Tuning an antibody Fv against a plasmid stabilization protein

A binder for this site on a plasmid stabilization protein from Cytophagales has mixed chemistry to satisfy. A loop presents tyrosine, leucine and methionine side chains that invite a nonpolar cover, while a neighbouring helix and strands bring charged groups. Backbone atoms lie among them, and any that the binder screens from water need new hydrogen bond partners.

Target sequence: MQVYITPRAERNFDSIVDDIKQKWGQKTAKEFIQKVDEIFKLLKNYPLMGQVENNDIRGFQLSRQTRILYRIRDNKIIVLSFFDVRQDPKKKLG

Starting Fv: VH: QITLKESGPTLVKPTQTLTLTCTVSGFSLKDSLINWIRQPPGKALEWLGVILSERIYNYNAAFMSRLTITKDNSKNQVVLTMNNMDPVDTATYYCARFDDEIGTPTFDYWGQGTLVTVSS VL: DIQMTQSPSSLSASVGDRVTITCKASQDISYYLAWYQQKPGKAPKLLIYDASTRFTGVPDRFSGSGYGTDFTFTISSLQPEDIATYFCQQYYSIPFTFGQGTKLEIK

This is the structural model for those sequences.
Amino acid sequence: MQVYITPRAERNFDSIVDDIKQKWGQKTAKEFIQKVDEIFKLLKNYPLMGQVENNDIRGFQLSRQTRILYRIRDNKIIVLSFFDVRQDPKKKLG
Amino acid sequence: QITLKESGPTLVKPTQTLTLTCTVSGFSLKDSLINWIRQPPGKALEWLGVILSERIYNYNAAFMSRLTITKDNSKNQVVLTMNNMDPVDTATYYCARFDDEIGTPTFDYWGQGTLVTVSS
Amino acid sequence: DIQMTQSPSSLSASVGDRVTITCKASQDISYYLAWYQQKPGKAPKLLIYDASTRFTGVPDRFSGSGYGTDFTFTISSLQPEDIATYFCQQYYSIPFTFGQGTKLEIK
Repeated sequence: MQVYITPRAERNFDSIVDDIKQKWGQKTAKEFIQKVDEIFKLLKNYPLMGQVENNDIRGFQLSRQTRILYRIRDNKIIVLSFFDVRQDPKKKLG
Repeated sequence: QITLKESGPTLVKPTQTLTLTCTVSGFSLKDSLINWIRQPPGKALEWLGVILSERIYNYNAAFMSRLTITKDNSKNQVVLTMNNMDPVDTATYYCARFDDEIGTPTFDYWGQGTLVTVSS
Repeated sequence: DIQMTQSPSSLSASVGDRVTITCKASQDISYYLAWYQQKPGKAPKLLIYDASTRFTGVPDRFSGSGYGTDFTFTISSLQPEDIATYFCQQYYSIPFTFGQGTKLEIK
């Protein structure tokens, strides 16, 4: 089974990596990238490990702040987005 | 020959921490996904979680606050740690391997299980 | 969590009988359902996956069917060595959940 990353998910990923580099340094960003790669390898072999969010969309929790949304279609894993609450600080008042 | 075997205490007092070890042989632990599953007396099996790598695990949300699973490839061991045990946690505990041939989250090999009793 | 309700809880049948066990899911799980056999004092064995596909080495008297919420496991001609508890597992979504089991006995 192949993993395909949508343009939206690719932009999400790049934005999260850049934010991590800026705030926490390059070592932490590299660890994030490596963890994502390990998760993609897992999902290639066990695509059902993500919890069903709705219909055919699944979520895999990468950390407390970040989850991966994907779909299984035509024997492919299609990564739809990366969601990271660290990039949306507007939930704080002040 | 593929084997999994659970070991650890059979009696634990309430509030104590349970530590169980799953020792495997006949296959590469490094390339395998080991799960913990328990069965309370007279009840259905409950999936507790799976360890994939040192950084990647997936836990049943019902146990996530008390549960840690770790993996030591050099010792062929997977360790379950469960904090704050309660009498309702009395169960037979199994380790089990995700199926290697099909690539589904089904369990092709299981240990024989170990009964853990939680009581004063 | 997806609840798996299995029936009957126990079953008594004669050698050669056709045996049927059902599993109902609390929501649509597609075909992501497995059946296991656990003989007394032994570890469970995987029999059926994806609702209807036999695992390697499983005799063809064991079969499964169903899609969505209603699933059936069948032993076409019961043998003495089939004394065991049988249970289903959904793997549509975590947490993976199991039926409570059906204890099968020979009359």

Residues are numbered sequentially along each chain, and binder residues are labelled VH or VL. Structures and outcomes are all computed rather than measured, with each change in binding reflecting how a structure prediction model scores the variant's interface.

The starting Fv is the first working design. Its VH CDR2 lies against the target helix around Glu38, both chains surround the target loop from Tyr46 to Met49, and VL CDR3 reaches the strands at target Val52 and Arg58.

Variant 1. VH L33D puts aspartate in place of a CDR1 leucine that rests against target Tyr46. The variant is predicted to bind worse, and leucine stays. The model finds no reliable placement for the complex, so new contacts cannot be read. A likely cost is the exchange of a nonpolar neighbour for a charge beside the aromatic ring.

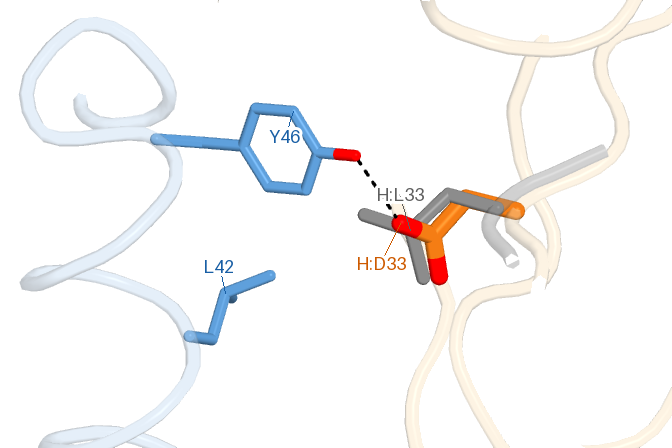
VH L33D near target Leu42 and Tyr46, with the old side chain in gray, the new one in orange and target residues in blue. Throughout, dashed lines are the polar contacts of just the one model drawn; some don't hold up in repeat predictions, and the text doesn't count them.

Variant 2. VL Y92D changes a CDR3 tyrosine that leans on target Val52 and hydrogen bonds through its own backbone to target Arg58. By the score it is far inferior to the working design. Aspartate might seem a natural partner for the arginine, but no trustworthy pose emerges. One possibility is that the charge cannot reach a partner that repays its loss of water.

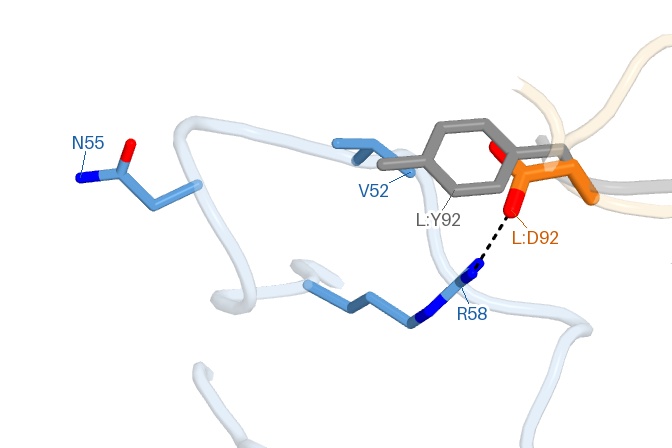
VL Y92D with target Val52, Asn55 and Arg58.

Variant 3. VH T104I replaces a CDR3 threonine that only grazes target Tyr46. Predicted binding is essentially unchanged, and the mutation is not kept. Isoleucine makes the same glancing contact, which suggests that its extra nonpolar surface has little to cover here.

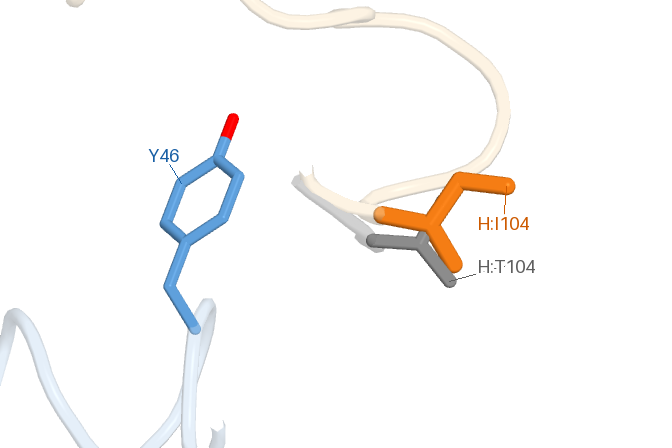
VH T104I beside target Tyr46.

Variant 4. VL Y91F removes the hydroxyl from a CDR3 tyrosine that sits against target Leu48. This variant is inferior by the score, so tyrosine remains. Phenylalanine still meets the same leucine, and the contacts do not explain the loss. The hydroxyl may help through its surroundings within the antibody.

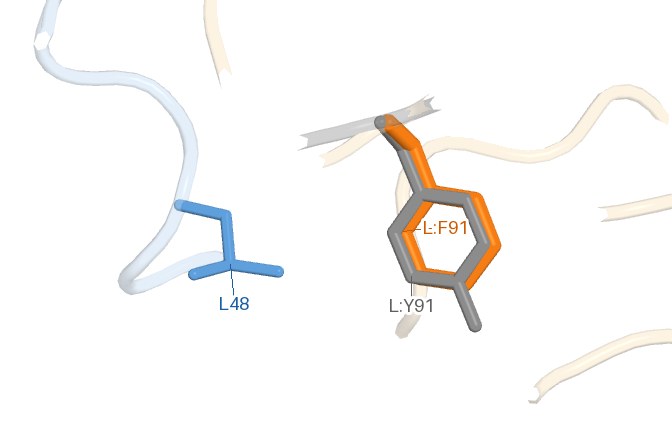
VL Y91F beside target Leu48.

Variant 5. VL S93K brings a long, positive side chain into CDR3, where serine nestles against target Val52 and hydrogen bonds to its backbone. The variant is predicted to bind far worse and is dropped. Its pose is too uncertain to interpret, but lysine probably cannot fit the space or reproduce serine's short-range bond.

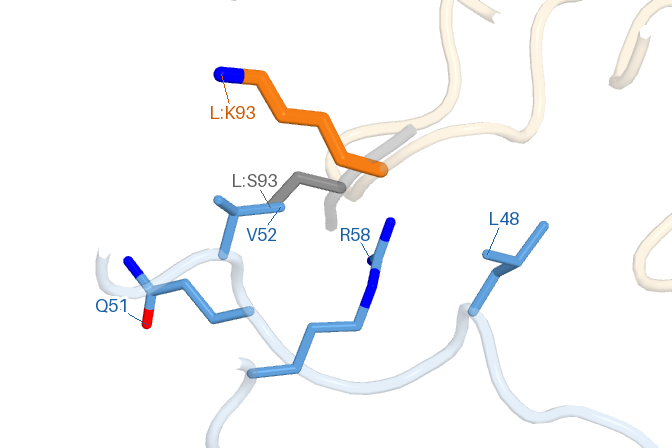
VL S93K among target Leu48, Gln51, Val52 and Arg58.

Variant 6. VL Y92N swaps asparagine for the tyrosine that touches target Val52 and bonds through its backbone to target Arg58. The result is about level with the working design, which keeps its tyrosine. Asparagine loses the valine contact, retains the backbone bond and adds a side-chain hydrogen bond to the arginine, plausibly an even trade. Since asparagine and aspartate are similar in size, the large loss in variant 2 seems to come from the charge more than from the missing ring.

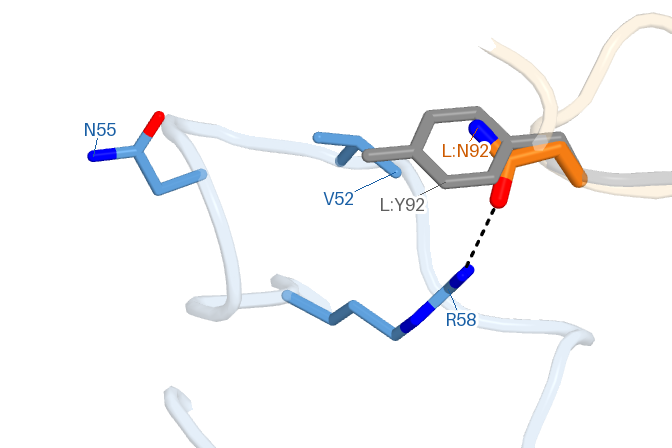
VL Y92N with target Val52, Asn55 and Arg58.

Variant 7. VL S93H substitutes a polar ring for the serine bonded to the backbone of target Val52. It proves far inferior by the score and is set aside. No dependable complex is modelled. Histidine can form hydrogen bonds, so its bulk or geometry is the more likely obstacle.

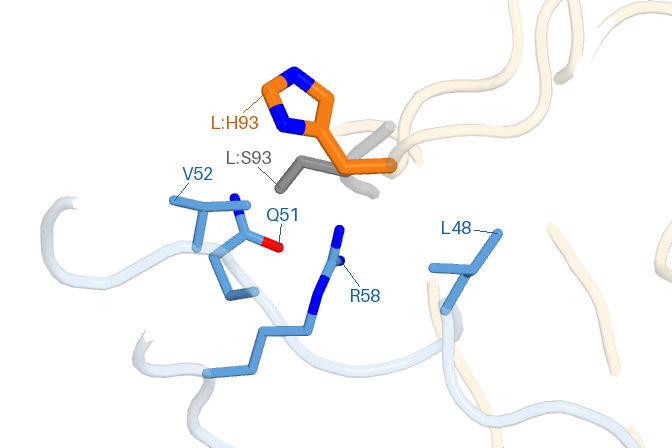
VL S93H among target Leu48, Gln51, Val52 and Arg58.

Variant 8. VL S93M offers target Val52 a flexible, nonpolar neighbour in place of the hydrogen-bonding serine. Predicted binding is far worse, and serine stays. Again the model cannot settle on an arrangement. Methionine is uncharged, which points to excess length and the missing hydroxyl as problems it shares with lysine.

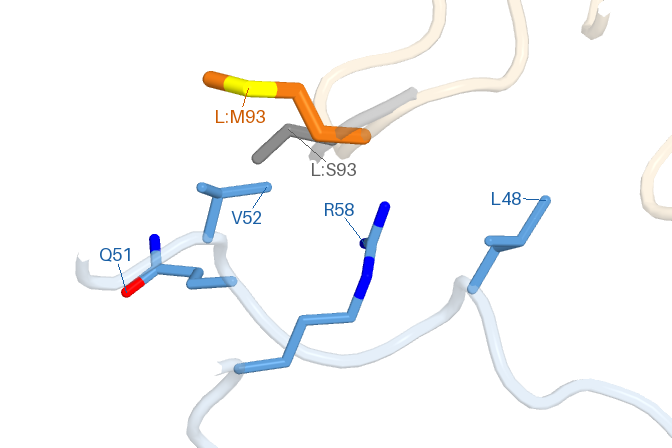
VL S93M among target Leu48, Gln51, Val52 and Arg58.

Variant 9. VL I94P places proline at the next CDR3 position, where isoleucine lies against target Gln51. The variant is far superior by the score and becomes the working design. Proline rests on target Met49 and Gly50, shifting the contact from the strand to the loop. Its compact ring may fit closely where glycine leaves room, and its restricted backbone may hold CDR3 in a suitable shape.

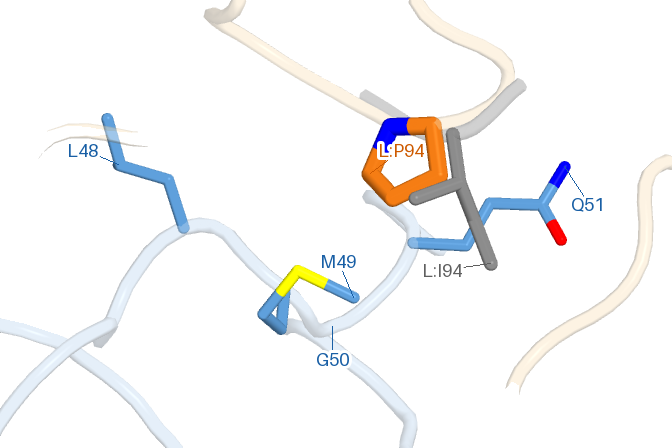
VL I94P with target Leu48, Met49, Gly50 and Gln51.

Variant 10. VL F96I, made with VL Pro94 now in place, exchanges a CDR3 phenylalanine that presses on target Met49 for isoleucine. It is predicted to bind worse than the new working design and is not kept. Isoleucine has no consistent contact with the target. VH Trp47 and VH Pro105 pick up contacts with the methionine, but these apparently do not make up for the ring.

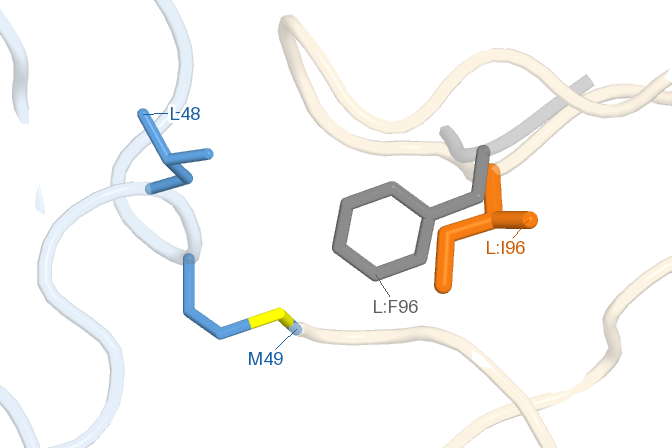
VL F96I near target Leu48 and Met49.

Variant 11. VL S93N gives a small amide side chain to the position where serine touches target Val52 and bonds to its backbone. The variant is inferior by the score, so serine is retained. Asparagine preserves both interactions, and VL Pro94 gains packing and a backbone hydrogen bond with target Gln51. The contacts alone do not account for the decline, though accommodating the larger residue may strain the loop.

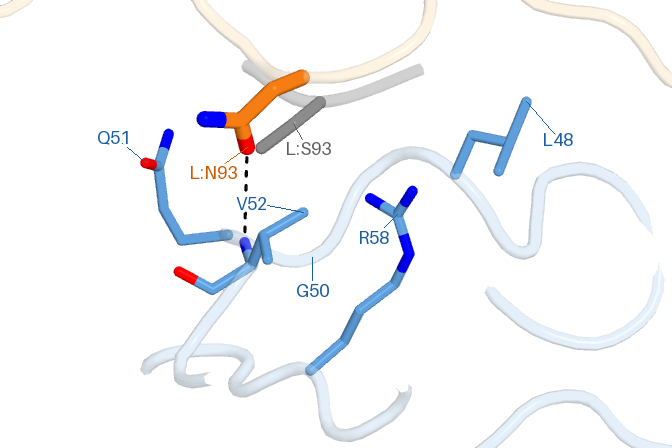
VL S93N among target Leu48, Gly50, Gln51, Val52 and Arg58.

Variant 12. VL F96A trims the phenylalanine on target Met49 to a methyl group. Binding is predicted to be worse, and the ring stays. Alanine makes no lasting contact, and VH Asn58 also stops packing against the methionine. Together with variant 10, this suggests that the position needs phenylalanine's reach to help enclose that side chain.

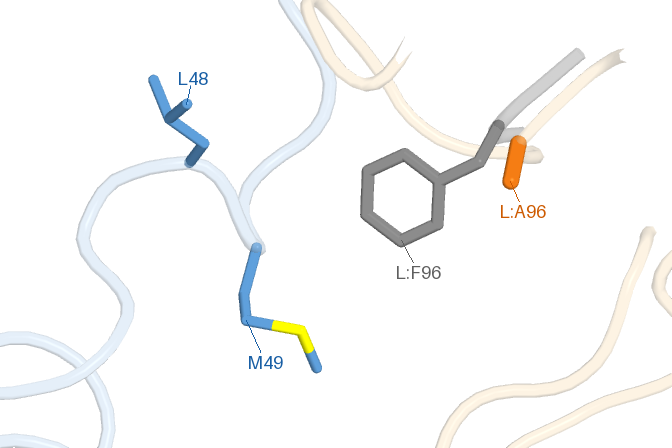
VL F96A near target Leu48 and Met49.

Variant 13. VL S93F sets an aromatic ring where serine bonds to the backbone of target Val52. The score rates it far inferior, and it is discarded. The complex has no credible pose. Across the substitutions here, size offers a consistent explanation: asparagine keeps the bond at a cost, while every larger residue brings a large loss, whatever its chemistry.

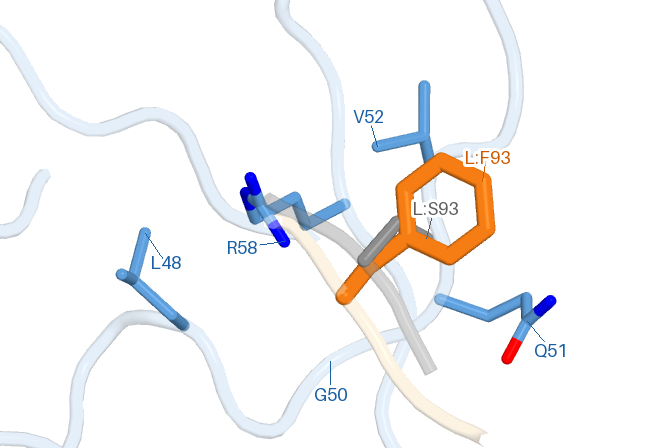
VL S93F among target Leu48, Gly50, Gln51, Val52 and Arg58.

Variant 14. VH D100Y turns a CDR3 aspartate that brushes target Tyr46 into tyrosine. The variant is predicted to bind about as well as the working design and is not adopted. The new ring remains at the fringe of the target tyrosine, while elsewhere VH Leu52 gains a contact with target Phe60. Position 100 of VH seems too peripheral for this change to matter.

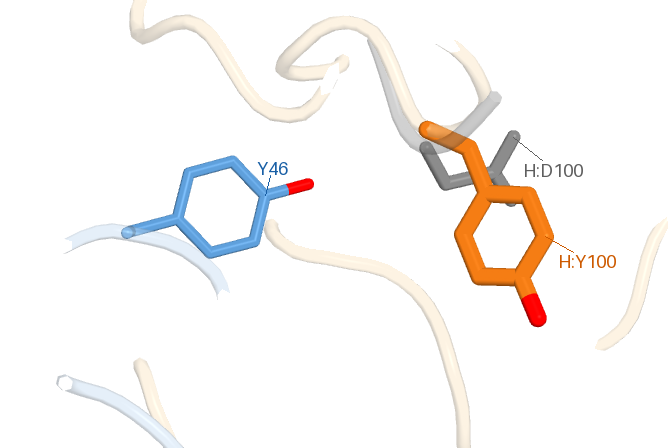
VH D100Y beside target Tyr46.

Variant 15. VH G103K adds a long side chain to a CDR3 glycine that scarcely reaches target Asn45 and Tyr46. It is predicted to bind better, and the mutation joins the working design. Lysine lies against both target residues. No salt bridge appears, so the gain probably comes from its hydrocarbon stem covering surface that glycine leaves open.

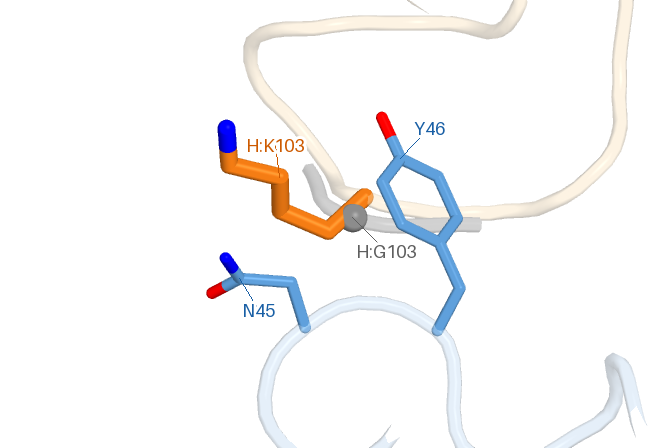
VH G103K with target Asn45 and Tyr46.

Variant 16. VH S53T adds a methyl group to a CDR2 serine that hydrogen bonds to target Glu38 in the starting model but only skims it in the working design. The score is about the same, and serine stays. Threonine is just as loosely engaged, so the added methyl presumably finds little to touch.

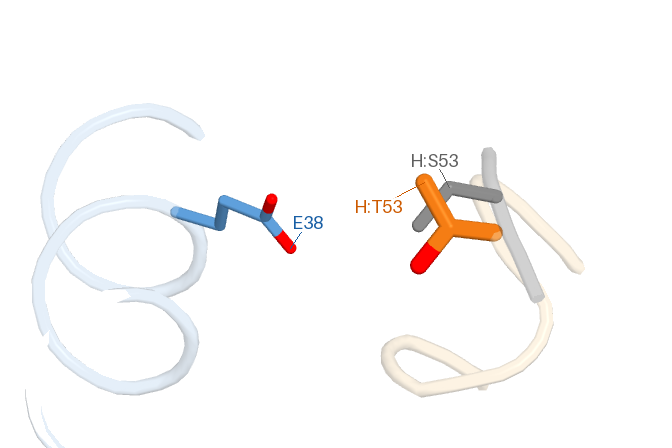
VH S53T beside target Glu38.

The best design overall is variant 15, carrying VL I94P + VH G103K. It is predicted to bind far better than the starting Fv, and its interface is modelled with confidence.

Final Fv: VH: QITLKESGPTLVKPTQTLTLTCTVSGFSLKDSLINWIRQPPGKALEWLGVILSERIYNYNAAFMSRLTITKDNSKNQVVLTMNNMDPVDTATYYCARFDDEIKTPTFDYWGQGTLVTVSS VL: DIQMTQSPSSLSASVGDRVTITCKASQDISYYLAWYQQKPGKAPKLLIYDASTRFTGVPDRFSGSGYGTDFTFTISSLQPEDIATYFCQQYYSPPFTFGQGTKLEIK

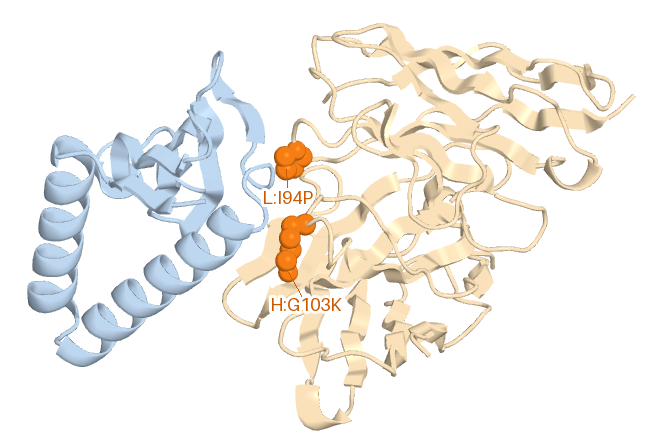
The whole final complex, with the target in pale blue, the binder in pale orange and the side chains of VL I94P + VH G103K as orange spheres.

The predictions favor a binder that fits closely around the target loop. In the final model, VH Leu33 and VH Phe98 cover target Tyr46, with a backbone hydrogen bond from VH Asp99. VL Tyr32, VL Tyr91 and VH Pro105 surround target Leu48, while VH Asn58, VH Phe98, VL Pro94 and VL Phe96 enclose target Met49. The preferred side chains are proline at VL 94, a long one such as lysine at VH 103, nonpolar leucine at VH 33, a full aromatic ring at VL 96 and tyrosine with its hydroxyl at VL 91.

Along the strands, the predictions favor a small hydrogen-bonding residue at VL 93, where serine beats every alternative tried, and accept neutral tyrosine or asparagine at VL 92. On the helix, VH Ile56 supplies packing and VH Arg55 forms a salt bridge with target Glu38, though no variant tests either. The changes to avoid are bulk at VL 93, aspartate at VH 33 or VL 92, and smaller side chains at VL 96. The swaps at VH 53, 100 and 104 leave glancing contacts as they are and bring no predicted gain.